# A minibinder on the helical face of a Pseudomonas LprI-like protein

The binder covered a largely helical surface of the lysozyme inhibitor LprI-like N-terminal domain-containing protein from Pseudomonas. Aromatic and aliphatic side chains filled the middle of this surface, with charged and polar groups around the rim and the target's N-terminal stretch alongside.

Target sequence: MKPMKGSIAVGITALALTGNIAHADRGREEAQQMALHHFQATLENRYQHCMKAAKTTWDSDHCLALKRDSVNDAVEWMYQVKLAQAQIDLKYKRPAESDKVPEMLQQSQALWKQYTDAECQGLFEQYISGTIRTGISIDCQYRLAVQRLAVLQQW

The 82-residue starting binder: DEEEEFEEFKEAVREVLREAGDDDADLFDELSEEEWEKFYEDVAPHLDLAQQIFGLNSKDSSPEQKRELLKVFIDFLKRKLQ

A model of the two together, with the target as the first chain:
């Protein structure tokens, strides 16, 4: 069995047993930023470890793709959770509250995907030659997905 | 100690599935040790984000609402299993 730190078991337990490890309301934004920072730091550490074994550009692109794939996974599940929350809120909304949040979140996510595809393909196309093009596109996808996570935390 | 943490992770996953009322809990019982390790590697980076979402942002939700949201994260876990 690989060595792992105890915070992982605590994290799973918190999902199942209680939501009451919450901090004061003023600390909410700090907790959000710390969780995102820790996620990024974990992915960066794994990326650096992967890069130590990398010998070719293909290897290094693979290491970067693993990092990108993990953050894309987080964007997707966080989007689905936020959408589900918005749908629950709609079911119980009061008359003065908006009924458009679920559909606007769906539109926001679809536009973000289109924007990210265009932006990162555009950066890819700027380079006339060479093996660097793929890494640039993957890195672009990673960076935009991290930004999307930060935005989704606000929804 | 570290073996103990990994076994705690497995049990915590089973407990989450039971708490959500998920019928697929038995699928996790059939995983080999290698499959559990891969699943753990795929999921571990996400646990702090998930804890923040379910622990901090949903504290005003009813128990049933929390269960509905938890099922969404469990769908992610199941995708990593496959």
């Amino acid at each position: 069995m690989k060595p792992m730190k105890g915070s992982i078991a605590v994290g799973i337990t918190a999902l199942a047993l209680t939501g009451n490890i919450a901090h004061a309301d003023r600390g909410r934004e700090e907790a959000q930023q710390m969780a995102l920072h820790h996620f990024q730091a974990t992915l960066e550490n794994r990326y650096q470890h992967c890069m130590k074994a990398a010998k070719t550009t293909w290897d290094s692109d693979h290491c970067l793709a693993l990092k990108r794939d993990s953050v894309n996974d987080a964007v997707e599940w966080m989007y689905q959770v936020k959408l589900a929350q918005a749908q629950i809120d709609l079911k119980y909304k009061r008359p003065a509250e908006s009924d458009k949040v679920p559909e606007m979140l769906q539109q926001s996510q679809a536009l973000w995907k289109q924007y990210t595809d265009a932006e990162c393909q555009g950066l890819f196309e700027q380079y006339i030659s060479g093996t660097i093009r793929t890494g640039i596109s993957i890195d672009c996808q990673y960076r935009l997905a991290v930004q999307r996570l930060a935005v989704l935390q606000q929804w | 100690d570290e073996e103990e943490e990994f076994e705690e992770f497995k049990e915590a996953v089973r407990e989450v599935l039971r708490e959500a009322g998920d019928d697929d809990a038995d699928l996790f019982d059939e995983l080999s040790e290698e499959e559990w390790e891969k699943f753990y590697e795929d999921v571990a980076p996400h646990l702090d984000l998930a804890q923040q979402i379910f622990g901090l942002n949903s504290k005003d939700s009813s128990p049933e609402q929390k269960r509905e949201l938890l099922k969404v994260f469990i769908d992610f876990l199941k995708r990593k299993l496959q």

All structures and binding outcomes described here were computed, and none was measured in a laboratory.

Binder helix 3 lay across target Phe39, Trp77 and Met78, while helix 4 followed the target from Asp73 to Ile88. Binder helix 1 met the N-terminal stretch.

## Helix 3, the adjoining loop and helix 1

The first round looked at p.Glu2Tyr with p.Ile53Met, and the predicted call was no real change in binding. Binder position 2 had no stable target contact with either side chain. In helix 3, Ile53 had rested against target Trp77 and Met78, whereas methionine reached Val81, apparently trading one hydrophobic contact for another. Neither swap was kept.

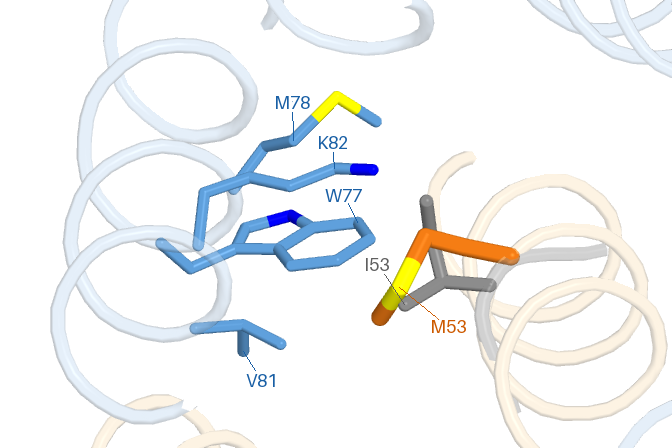
The p.Ile53Met swap, with the old side chain gray, the new one orange, and target Trp77, Met78, Val81 and Lys82 blue. The close-ups each come from a single predicted structure, whose polar contacts are dashed; the text follows the consensus of the predictions, so the two can differ.

The story with p.Asp48Gln was that predicted binding stayed about the same. Both side chains at this helix 3 position lay against target His38 and hydrogen-bonded to it, so the contact seemed not to need a negative charge. Aspartate stayed.

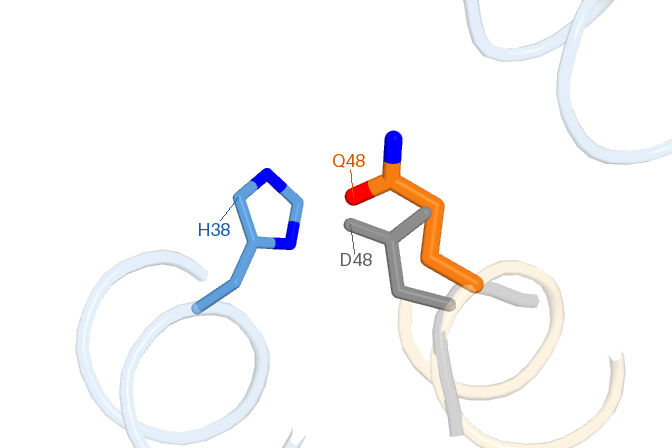
The p.Asp48Gln swap beside target His38.

With p.Asn57Asp in place, the binder was predicted to outperform the starting design. Asn57, in the loop between binder helices 3 and 4, had only grazed target Arg28 and Lys82. Aspartate, similar in size but negatively charged, formed salt bridges with both, which probably explained the gain. The pose shifted and binder Ala50 eased away from target Trp77. This became the best design so far.

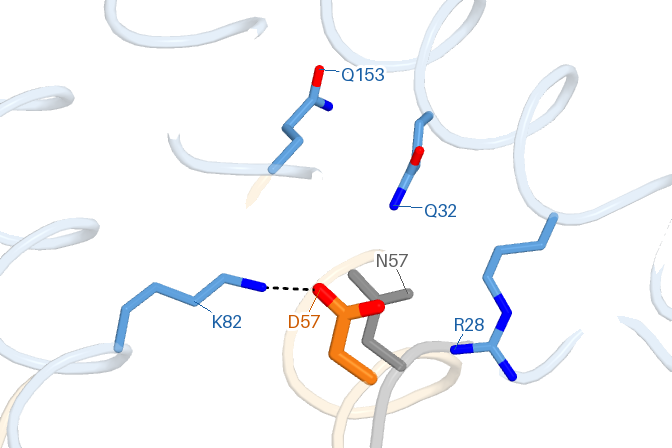
The p.Asn57Asp swap with target Arg28, Gln32, Lys82 and Gln153.

When p.Glu15Val was introduced, modelled binding held steady. Glu15 in binder helix 1 had leaned on target Ser7 and Ile8, while valine, in a shifted pose, merely brushed Gly11. The old contacts apparently contributed little, and the swap was not kept.

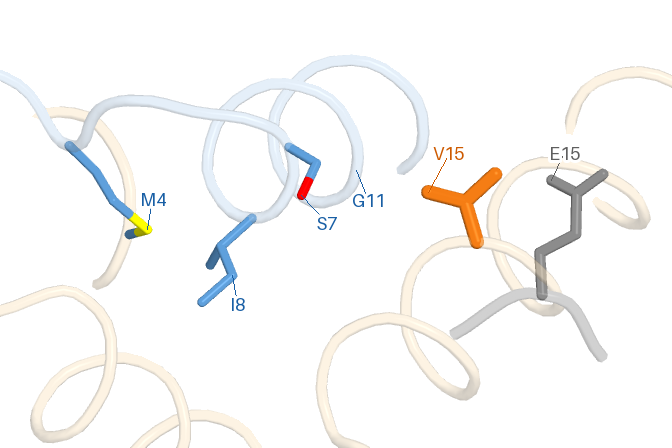
The p.Glu15Val swap near target Met4, Ser7, Ile8 and Gly11.

## The loop and helix 4

The variant pairing p.Asp57Phe with p.Leu69Tyr was one to drop, with far worse predicted binding. Binder Phe57 gave up both salt bridges for a glancing touch on target Gln85. In helix 4, Leu69 had sat against target Ala84, Gln85 and Ile88; tyrosine kept the last two and hydrogen-bonded to Asp89. The binder moved, and its Glu64 gained a hydrogen bond to target Tyr92. This round alone could not divide the blame.

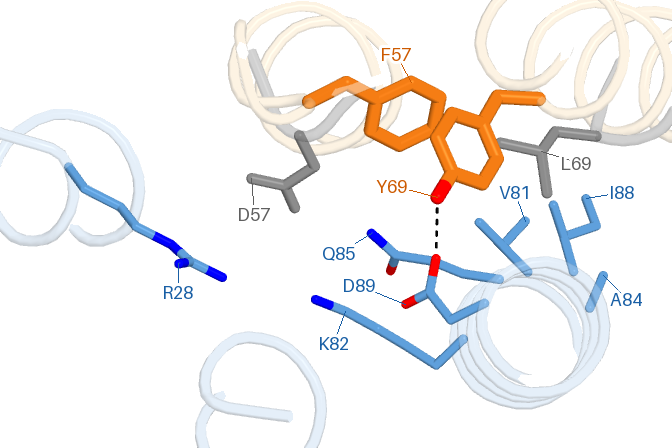
The p.Leu69Tyr and p.Asp57Phe swaps with target Arg28, Lys82, Ala84, Gln85, Ile88 and Asp89.

In the variant carrying only p.Leu69Tyr, predicted recognition of the target was far poorer than in the best design so far. Tyrosine again exchanged packing against target Ala84 for a hydrogen bond to Asp89. Its large, rigid ring probably fitted badly against this helix, and a surface hydrogen bond, competing with water, may have repaid little. This swap sufficed for a large loss, leaving the cost of binder Phe57 unknown.

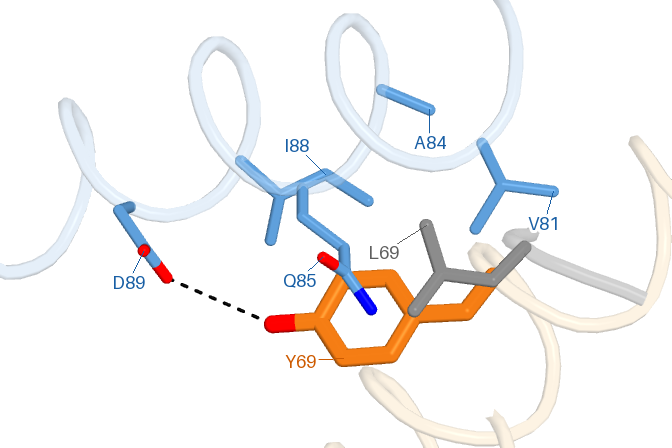
The p.Leu69Tyr swap facing target Val81, Ala84, Gln85, Ile88 and Asp89.

## Around target Phe39 and Trp77

Next came p.His46Phe with p.Leu49Met, and the predicted call was sharply reduced binding. In binder helix 3, phenylalanine preserved histidine's packing against target Phe39, Asp73, Ala74 and Trp77, but could not make its hydrogen bonds to Ser70 and Trp77. Binder Met49 kept leucine's contacts and added target Leu149. As the pose shifted, binder Gln52 left target Gln32 and Ala35. The missing hydrogen bonds were a plausible cause, although neither swap was tested alone.

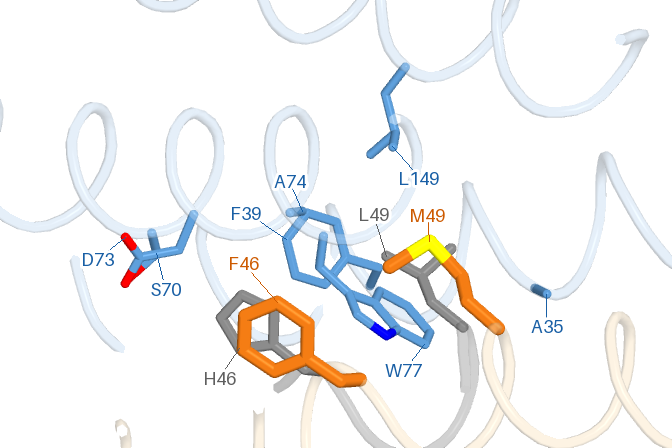
The p.Leu49Met and p.His46Phe swaps among target Ala35, Phe39, Ser70, Asp73, Trp77 and Leu149.

As for p.Ala50Ile with p.Phe54Leu, the variant was predicted to bind about as well as the best design so far. Binder Ala50 had scarcely reached target Trp77, whereas isoleucine met both Trp77 and Leu15. One helical turn along, binder position 54 moved from target Val81 to Ile12 and Leu15. In the altered pose, binder Glu64 engaged target Lys91 and Tyr92, but binder Leu49 and Leu69 lost some packing. Gains and losses may have cancelled, and neither swap was retained.

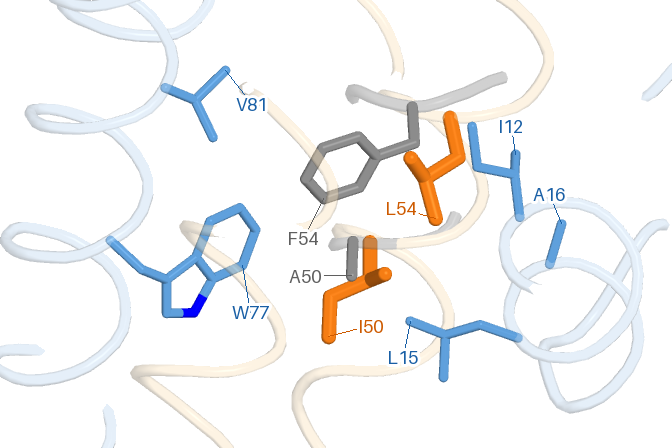
The p.Phe54Leu and p.Ala50Ile swaps with target Ile12, Leu15, Ala16, Trp77 and Val81.

With p.Ile53Gln and p.Lys80Arg in place, the binder underperformed the best design so far in the prediction. Arginine preserved the salt bridge from binder helix 4 to target Asp73. Binder Gln53 kept target Met78 but exchanged Trp77 for Val81, and the pose shifted, breaking both salt bridges of binder Asp57. Since methionine had been tolerated at position 53, a polar amide on this hydrophobic patch was the likelier culprit, though unproven.

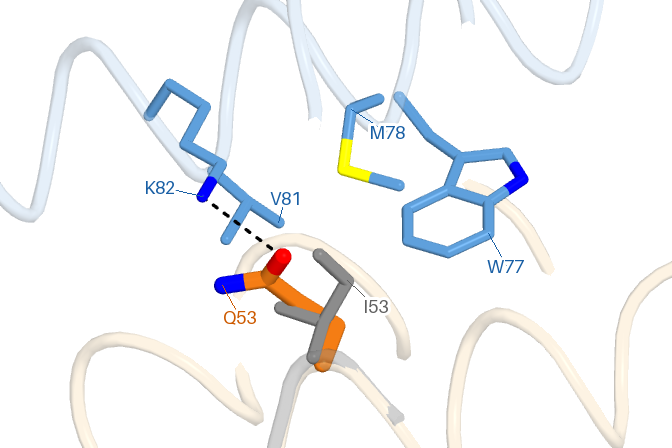
The p.Ile53Gln swap beside target Trp77, Met78, Val81 and Lys82.

Introducing p.Ala50Met with p.Phe76Tyr gave much looser predicted binding. Binder Met50 settled against target Trp77, which alanine had hardly touched. In helix 4, Tyr76 kept phenylalanine's contact with target Trp77 but lost Asp73, and binder Phe73 also came off the tryptophan. The added hydroxyl may have been awkward here, or the two larger side chains may have crowded the same site. The pairing left this unresolved.

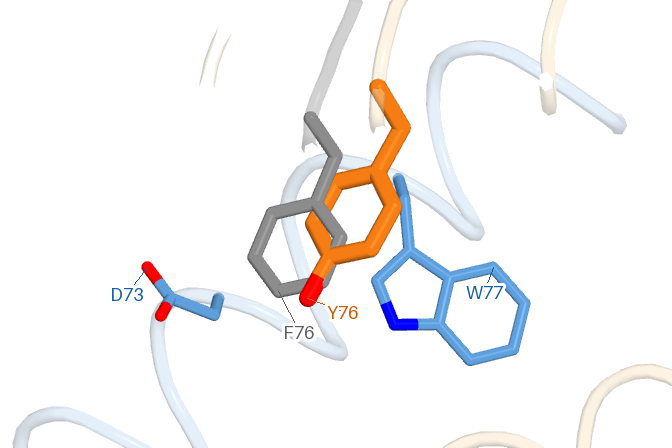
The p.Phe76Tyr swap beside target Asp73 and Trp77.

The p.Ala50Thr variant was a discard, predicted to bind far worse. Threonine turned alanine's faint contact with target Trp77 into packing and a hydrogen bond. However, the binder shifted, and its His46 lost both hydrogen bonds, to target Ser70 and Trp77, along with its contact with Phe39. The new hydroxyl may have competed for the tryptophan's single ring NH, making polarity a likelier problem than size.

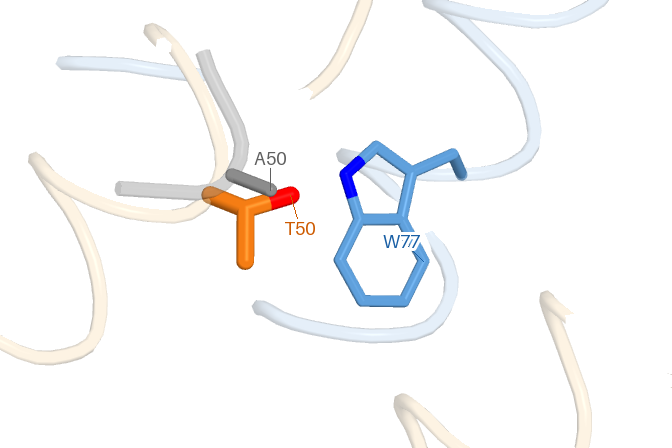
The p.Ala50Thr swap next to target Trp77.

In the variant combining p.Glu4Asp and p.Phe73Met, computed recognition was far poorer. Position 4 in binder helix 1 lost only a marginal contact with target Lys2. In helix 4, Phe73 had lain against target Trp77, whereas methionine turned to Leu15. The pose moved, and binder His46 again lost its hydrogen bonds and its contact with target Phe39. Removing an aromatic neighbour of the tryptophan seemed the more probable cause, but no variant isolated it.

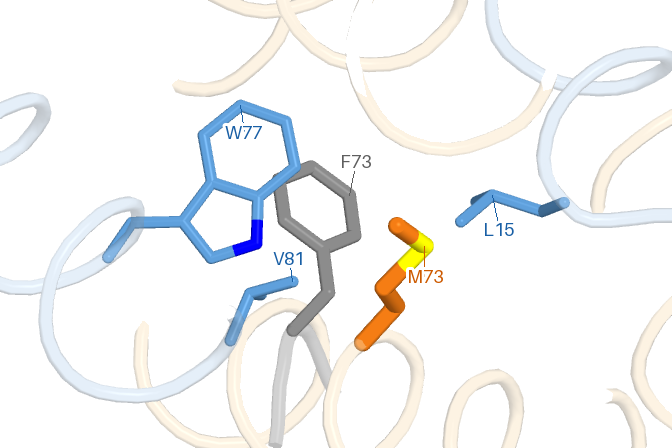
The p.Phe73Met swap with target Leu15, Trp77 and Val81.

## Target Arg46 and the N-terminal stretch

For p.Glu41Asp, the predicted call was essentially unchanged binding. This helix 3 residue kept its backbone hydrogen bond with target Arg46 despite a shift in pose, which suggested that side-chain length mattered little. Glutamate stayed.

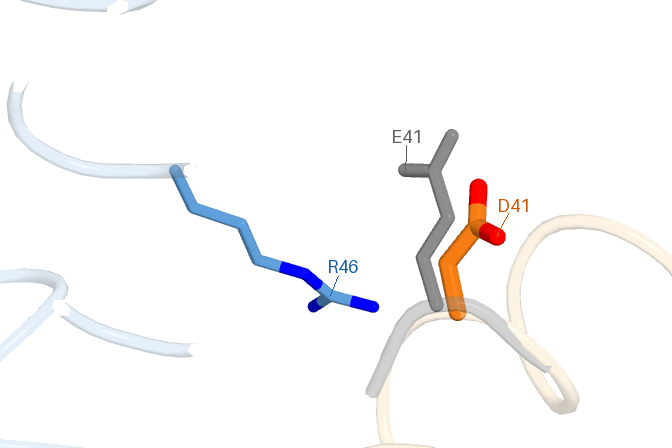
The p.Glu41Asp swap beside target Arg46.

The upshot of p.Glu15Arg was about the same predicted binding. Arginine gave up glutamate's contacts with target Ser7 and Ile8 and found no lasting partner, while binder Phe9 picked up target Ile12. Even reversing the charge seemed unimportant here, and the swap was left behind.

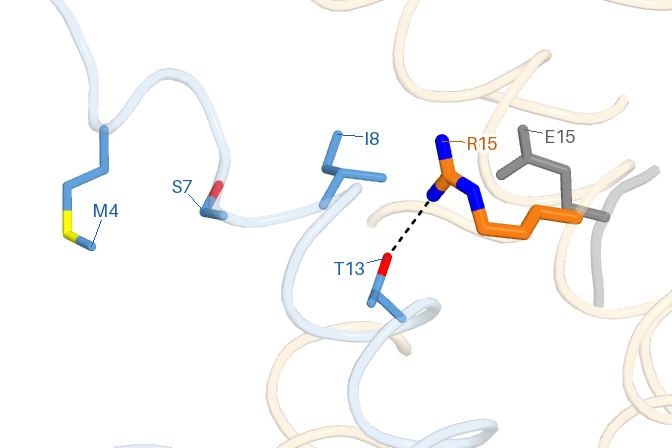
The p.Glu15Arg swap near target Met4, Ser7, Ile8 and Thr13.

With p.Glu15Leu in place, the binder was expected to match the best design so far. The pose shifted, and leucine likewise left target Ser7 and Ile8 without settling elsewhere. It was not kept. With valine, arginine and leucine all tolerated, binder position 15 appeared peripheral.

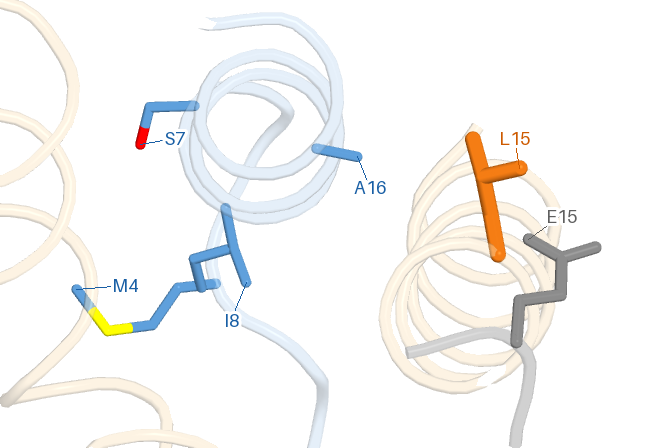
The p.Glu15Leu swap near target Met4, Ser7, Ile8 and Ala16.

## Along the target from Trp77 to Ile88

Introducing p.Ala50Met with p.Leu69Gln gave tighter predicted binding, and both swaps were carried forward. Binder Met50 rested on target Trp77, where alanine had barely reached. Binder Gln69 gave up leucine's contacts with target Ala84, Gln85 and Ile88 and only skimmed Val81.

The binder resettled, bringing its Leu49 onto target Leu36 and its Gln52 and Ile53 onto target Gln32. Meanwhile, binder Leu49 left target Met78, binder Asp48 lost its hydrogen bond to target His38, and binder His46 stopped packing against target Trp77 but kept both hydrogen bonds. Flexible glutamine may have allowed a pose that suited methionine. Because Met50 had fared badly alongside binder Tyr76 and neither swap was tried alone, the credit belonged to the pair.

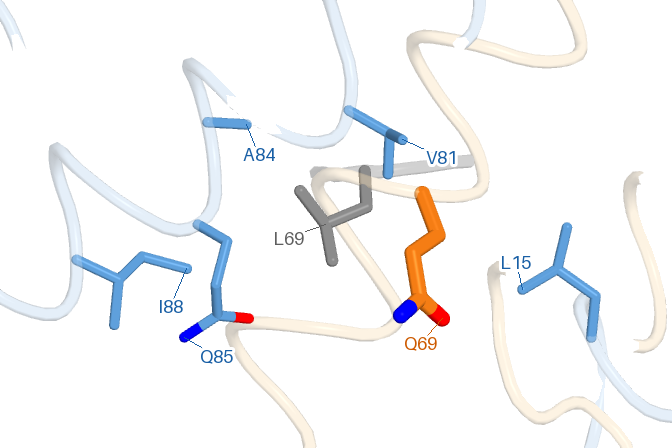
The p.Leu69Gln swap with target Leu15, Val81, Ala84, Gln85 and Ile88.

## The whole interface

The best design overall carried p.Ala50Met, p.Asn57Asp and p.Leu69Gln. It was predicted to bind better than the start, with a confidently modelled interface.

Final sequence: DEEEEFEEFKEAVREVLREAGDDDADLFDELSEEEWEKFYEDVAPHLDLMQQIFGLDSKDSSPEQKREQLKVFIDFLKRKLQ

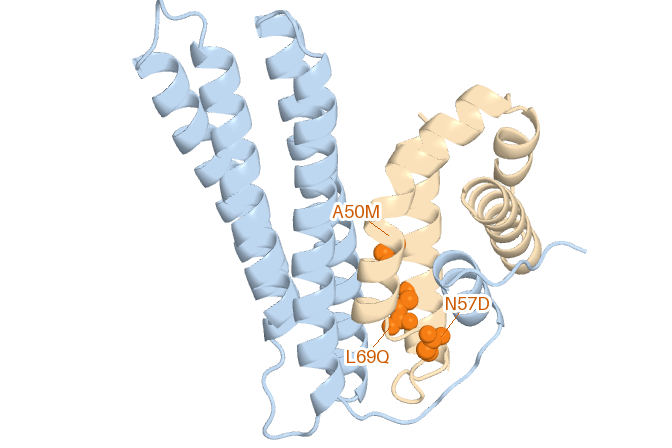
The final complex, with the target pale blue, the binder pale orange and side chains that differ from the start as orange spheres.

The predictions favored an interface carried by binder helices 3 and 4. Binder Pro45 and Leu49 covered target Phe39, while hydrophobic side chains at binder positions 49, 50, 53, 54, 72 and 76 surrounded target Trp77. Binder His46 supplied hydrogen bonds to target Ser70 and Trp77, and every variant that lost them was predicted to bind far worse. At the rim, binder Lys80 and Glu64 paired with target Asp73 and Lys91, respectively. An acid at binder position 57 helped when introduced, although its salt bridges were not among the final contacts.

On the binder, the predictions favored Met50 together with Gln69, and argued most directly against Thr50 and Tyr69, each of which added a hydrogen bond yet fared far worse. Paired swaps suggested, less firmly, keeping position 53 hydrophobic and retaining phenylalanine at 73 and 76. The swaps tried at binder positions 15, 41 and 48 offered no predicted gain.